Q: The target is a DUF4625 domain-containing protein from Chitinophagaceae, with this sequence: MKSFLFLLACVVMVSCSEKENNDKEAPVVTLSSPTNNQVVSPGELRVKGMVTDNSYISQIHVEVHNAANAEVLHVHIHPTSKSYALDQPVMLQAGVKYKIKVIVDDPSANTTIAQVDISCN

The starting nanobody is: EVQLVESGGGLVQAGGSLRLSCAASGSTSTPYLTRWYRQAPGKQRELVASIYSSGRTEYVDSVKGRFTISRDNAENTLYLQMNSLKPEDTAVYYCWDLRWDDGPKQYWGQGTQVTVSS

Structure prediction before any mutation:
Amino acid sequence: MKSFLFLLACVVMVSCSEKENNDKEAPVVTLSSPTNNQVVSPGELRVKGMVTDNSYISQIHVEVHNAANAEVLHVHIHPTSKSYALDQPVMLQAGVKYKIKVIVDDPSANTTIAQVDISCN
Amino acid sequence: EVQLVESGGGLVQAGGSLRLSCAASGSTSTPYLTRWYRQAPGKQRELVASIYSSGRTEYVDSVKGRFTISRDNAENTLYLQMNSLKPEDTAVYYCWDLRWDDGPKQYWGQGTQVTVSS
Repeated sequence: MKSFLFLLACVVMVSCSEKENNDKEAPVVTLSSPTNNQVVSPGELRVKGMVTDNSYISQIHVEVHNAANAEVLHVHIHPTSKSYALDQPVMLQAGVKYKIKVIVDDPSANTTIAQVDISCN
Repeated sequence: EVQLVESGGGLVQAGGSLRLSCAASGSTSTPYLTRWYRQAPGKQRELVASIYSSGRTEYVDSVKGRFTISRDNAENTLYLQMNSLKPEDTAVYYCWDLRWDDGPKQYWGQGTQVTVSS
């Protein structure tokens, strides 16, 4: 009688493996600040948002470029979690336009990208 | 629309070298980020190498020092130089790029087979 319970435990482990094979959903990134085409003051800006994935987030890149396509910020984050609250400072100069990109990958080679453009007065 | 075509795959002995190419057509835009991925039989597709428009590169640990990603913007072509090849590098290699057309757009190549014999 006790040997039958051992066999049932093995079947349950196989079922868990099938669940992992069905994750095809891309990460979700939502930037809360700044908003697209926002005009901001010089100095410190905080790039804020939320990143989520059904499986987990393998990496996040936060990139900021100026109008001359020079890199102002490049940050690589490895949260290895299902959610991550983004809060990234960047120093901005008056009279410059910027592009802010957030690139998120999960372990299944799904990539999600968000971009906002801003102007600094 | 945009088409990515890989070439340069094939059969090579362990310790050998291959150079993969990925030619892009159908767009005048310049990619922001381009990558090589690979997929071995029965495994998930994995990131191998990345190159940004800035020239910044990133590699998975298993290929560091052996593989070099590069890009020729004039020819709109991505390269992967693969040296000191191992049987574990056997896979279909895919190029991928990210362009800003009407918003961010991702494009995949069809893949090229690399087989490394022992």

All structures and binding outcomes here are computed predictions, not measurements.

Numbering the nanobody sequentially, what does Y32L do in CDR1?

A: It is predicted to be very harmful. The binder's Y32 hydrogen-bonds to the target's E63 and rests against H65, K101 and I103, while the leucine mutant has no reliable pose. Leucine probably cannot cover this patch as a flat ring does.

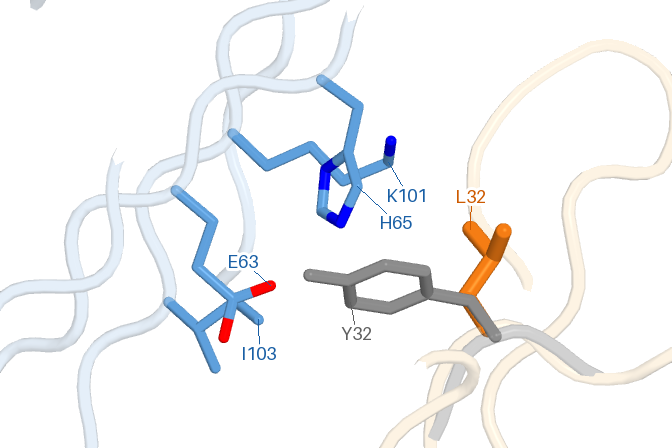
Y32L overlaid on the parent's pose near E63, H65, K101 and I103, with the old side chain gray, the new one orange and target residues blue. Dashes in these pictures mark polar contacts in a single prediction; the text goes by what most predictions agree on, which may be fewer bonds.

Q: What about E58H in CDR2?

A: That is a large predicted loss. The binder's E58 lies against the target's H61 and hydrogen-bonds to it; with histidine, the placement becomes uncertain. A carboxylate may simply be the better partner for this histidine-rich surface.

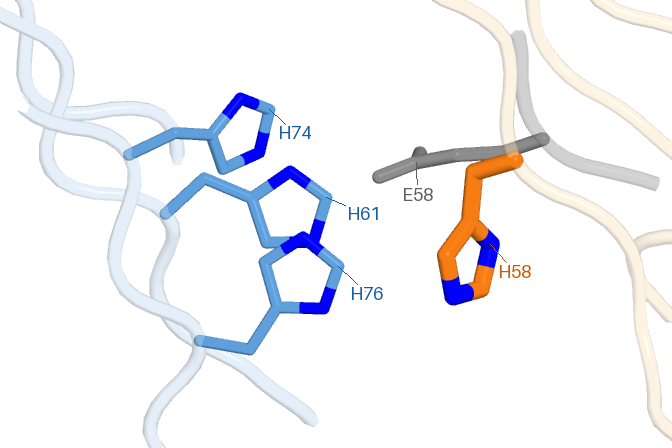
E58H with the target's H61, H74 and H76.

Q: And R56S, in the same loop?

A: It is computed to be strongly unfavorable. Arginine forms a salt bridge with the target's E71 and leans on H74. Serine, which gives no dependable pose, likely lacks the reach for either.

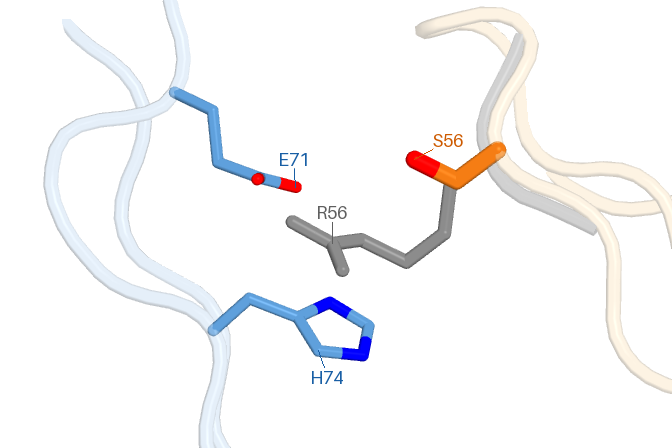
R56S overlaid on the parent's pose beside the target's E71 and H74.

Q: How does L98R in CDR3 fare?

A: A large loss is predicted. The binder's L98 touches the target's I113, and the mutant cannot be placed with confidence. A long, charged side chain seems ill suited to this hydrophobic contact.

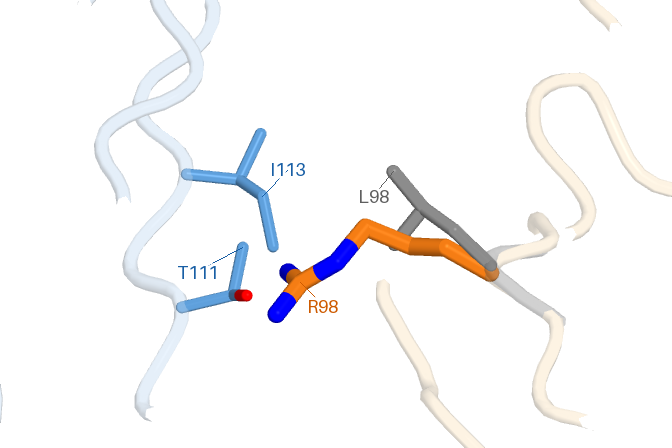
L98R overlaid on the parent's pose near the target's T111 and I113.

Q: What if the change is L98S?

A: This too is predicted to be very harmful, with no trustworthy pose. Small, polar serine presumably leaves the target's I113 uncovered.

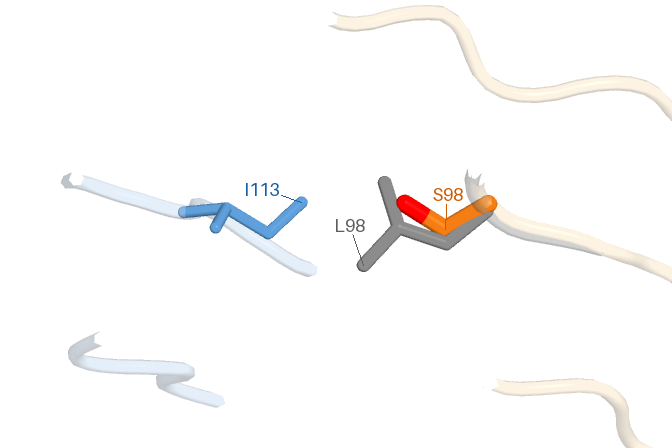
L98S overlaid on the parent's pose next to the target's I113.

Q: And L98I?

A: It is computed to be highly unfavorable, and the pose is again uncertain. Isoleucine matches leucine in size and hydrophobicity but branches closer to the backbone, so the fit against the target's I113 may depend on shape.

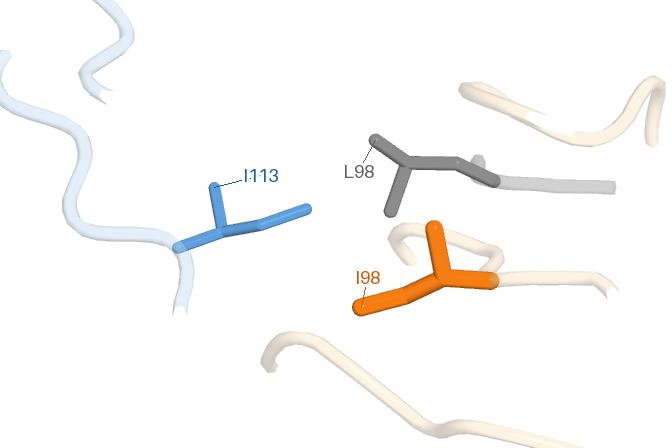
L98I beside the target's I113.

Q: What happens with Y32F, Y52W and R56W together?

A: The combination is predicted to be helpful and becomes the parent sequence. F32 gives up the hydrogen bond to the target's E63 but keeps all of tyrosine's packing. In CDR2, W52 loses a hydrogen bond to H61, but its broader ring lies against H61 and I103 as well as E63 and H74. W56 stays on H74 without the E71 salt bridge. Added packing may outweigh the lost polar contacts, though this mutant cannot credit any single change.

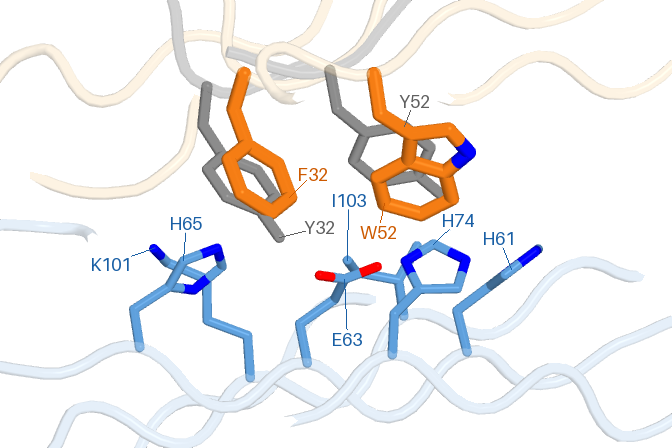
Y32F and Y52W with the target's H61, E63, H65, H74, K101 and I103.

Q: On that parent, what do R35N, S54A and W100K do?

A: They bring a large predicted loss. In the parent sequence, R35 in CDR1 forms a salt bridge with the target's D105 and a hydrogen bond to T111, and S54 in CDR2 hydrogen-bonds to E71. W100 in CDR3 covers K101, I113 and Q115, also hydrogen-bonding to the last. The mutant has no reliable pose, and the blame cannot be divided.

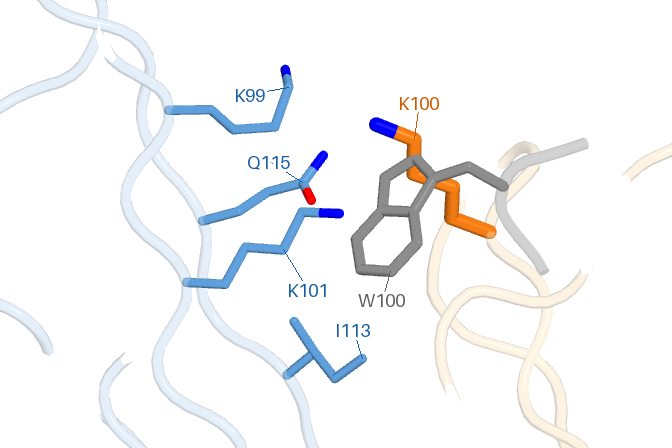
W100K near the target's K99, K101, I113 and Q115.

Q: What about W100F alone?

A: It is computed to be favorable and is carried forward. Phenylalanine still contacts the target's K101, I113 and Q115, but loses the hydrogen bond to Q115. The smaller ring may sit more comfortably, although the contacts do not explain the gain.

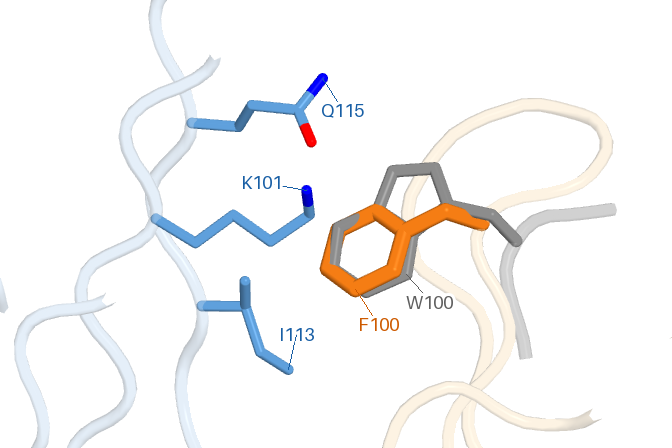
W100F with the target's K101, I113 and Q115.

Q: And then F100R?

A: That change is predicted to be very harmful. The ring's contacts give way to an uncertain pose, plausibly because arginine brings a positive charge close to the target's K101.

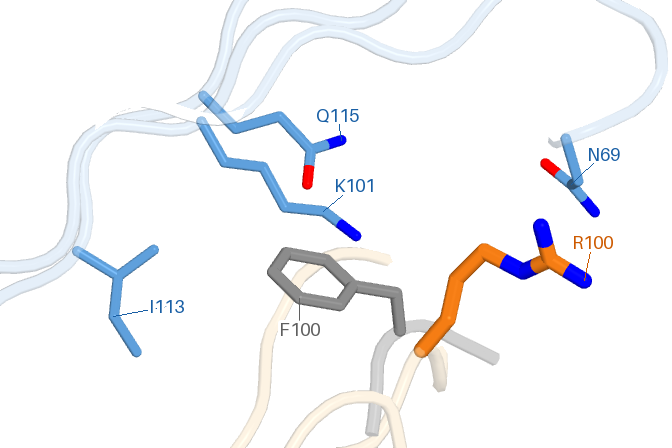
F100R near the target's N69, K101, I113 and Q115.

Q: What does the reversion W52Y do?

A: The predicted loss is large. Tyrosine regains the hydrogen bond to the target's H61 and still touches H61, E63 and H74, but no longer reaches I103. Tryptophan's larger surface appears to matter more than that bond in this parent sequence.

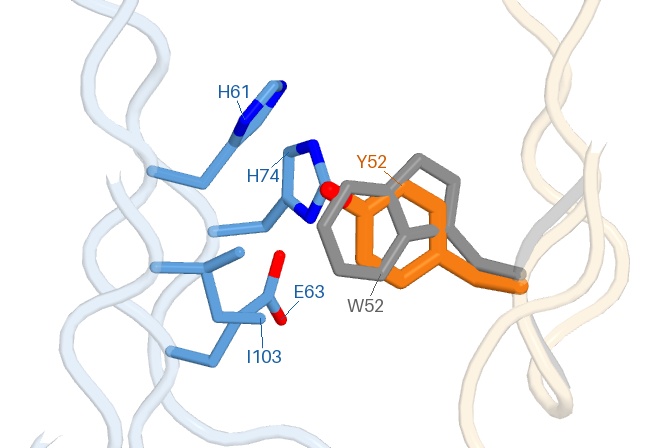
W52Y with the target's H61, E63, H74 and I103.

Q: How does F100E fare?

A: It is predicted to be harmless but no real gain, so F100 stays. Glutamate replaces the ring's packing with a salt bridge to the target's K101 and a hydrogen bond to Q115, and the binder's P104 now touches Q115. These contacts seem to compensate, which fits the idea that arginine's charge is the trouble here.

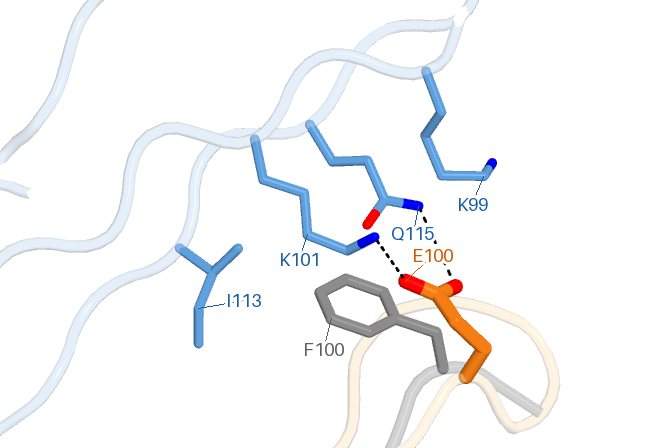
F100E near the target's K99, K101, I113 and Q115.

Q: What about F32Y, W52Y and W56G together?

A: This mutant is computed to be strongly unfavorable and cannot be placed reliably. It alters the rings lying on the target's E63 and I103 and strips away the side chain resting on H74. W52Y is already a large predicted loss alone, so the other changes cannot be judged.

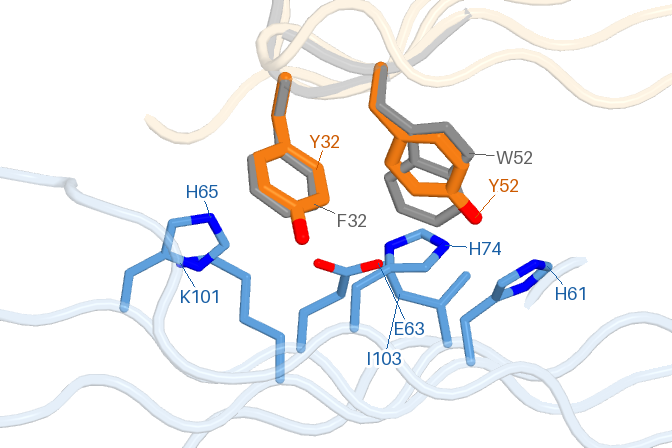
F32Y and W52Y overlaid on the parent's pose near the target's H61, E63, H65, H74, K101 and I103.

Q: And R35E, S54A and F100R?

A: Together they are predicted to be very harmful, leaving no dependable pose. R35E puts a negative charge where arginine pairs with the target's D105, while S54 only grazes E71 in this parent sequence. F100R by itself could account for the result.

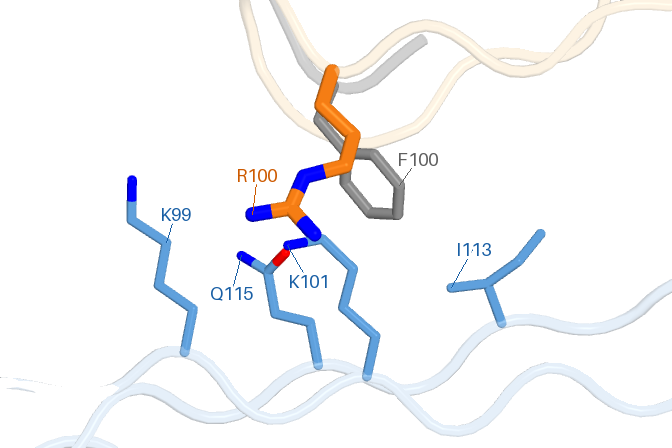
F100R overlaid on the parent's pose near the target's K99, K101, I113 and Q115.

Q: What comes of R35S, W52A and F100T?

A: The result is a large predicted loss, with an uncertain pose. Short side chains replace the salt-bridge partner of the target's D105, the ring over H61 and H74, and the ring on I113. Lost contact area is a likely cause, but no change is isolated.

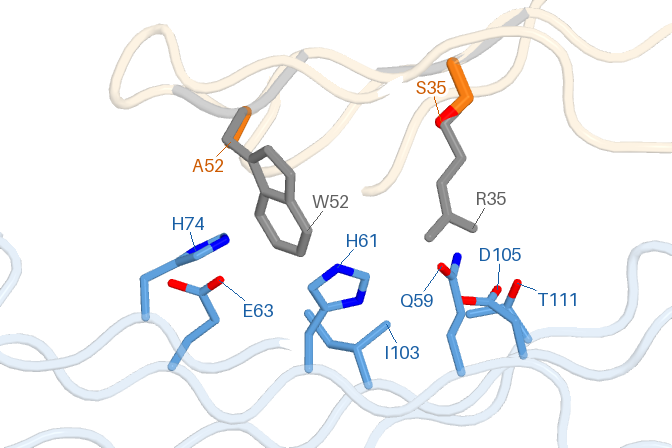
W52A and R35S overlaid on the parent's pose near the target's Q59, H61, E63, H74, I103, D105 and T111.

Q: What does W56R do?

A: It is a predicted gain and is kept. Like tryptophan, arginine rests on the target's H74, and it also restores the salt bridge to E71. This suggests the earlier triple change helped despite R56W.

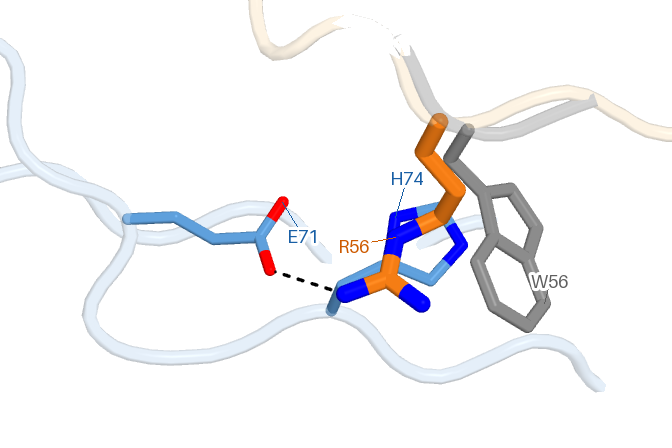
W56R with the target's E71 and H74.

Q: Which design is best overall?

A: The one carrying Y32F, Y52W and W100F, with R56 restored. It is predicted to be a large gain over the start, with a confidently modelled interface: EVQLVESGGGLVQAGGSLRLSCAASGSTSTPFLTRWYRQAPGKQRELVASIWSSGRTEYVDSVKGRFTISRDNAENTLYLQMNSLKPEDTAVYYCWDLRFDDGPKQYWGQGTQVTVSS

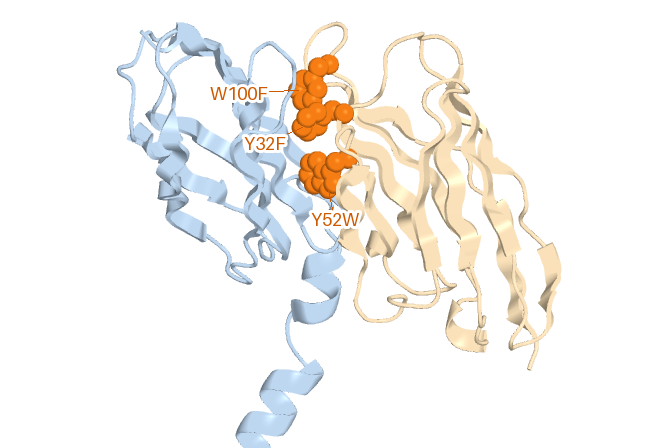
The final complex, with the target pale blue, the binder pale orange and side chains that differ from the start as orange spheres.

Q: What does this target want from a binder?

A: The predictions favor aromatic rings against its strands, flanked by matched charges. On the binder, that means a ring at 32 over the target's E63, H65, K101 and I103, and tryptophan at 52 over H61, E63 and H74. Leucine is preferred at 98 against I113, and phenylalanine at 100, where glutamate does about as well.

Among charged positions, they favor R56 for the target's E71 and E58 for hydrogen bonds to H61, H74 and H76. R35 pairs with D105, though it is never changed alone. The binder's Y37, Q44, R45, W96, P104 and Q106 add untested contacts from S108 to I113.

The predictions argue against leucine at 32, a return to tyrosine at 52, serine at 56, histidine at 58, even a conservative swap at 98, and a positive charge at 100.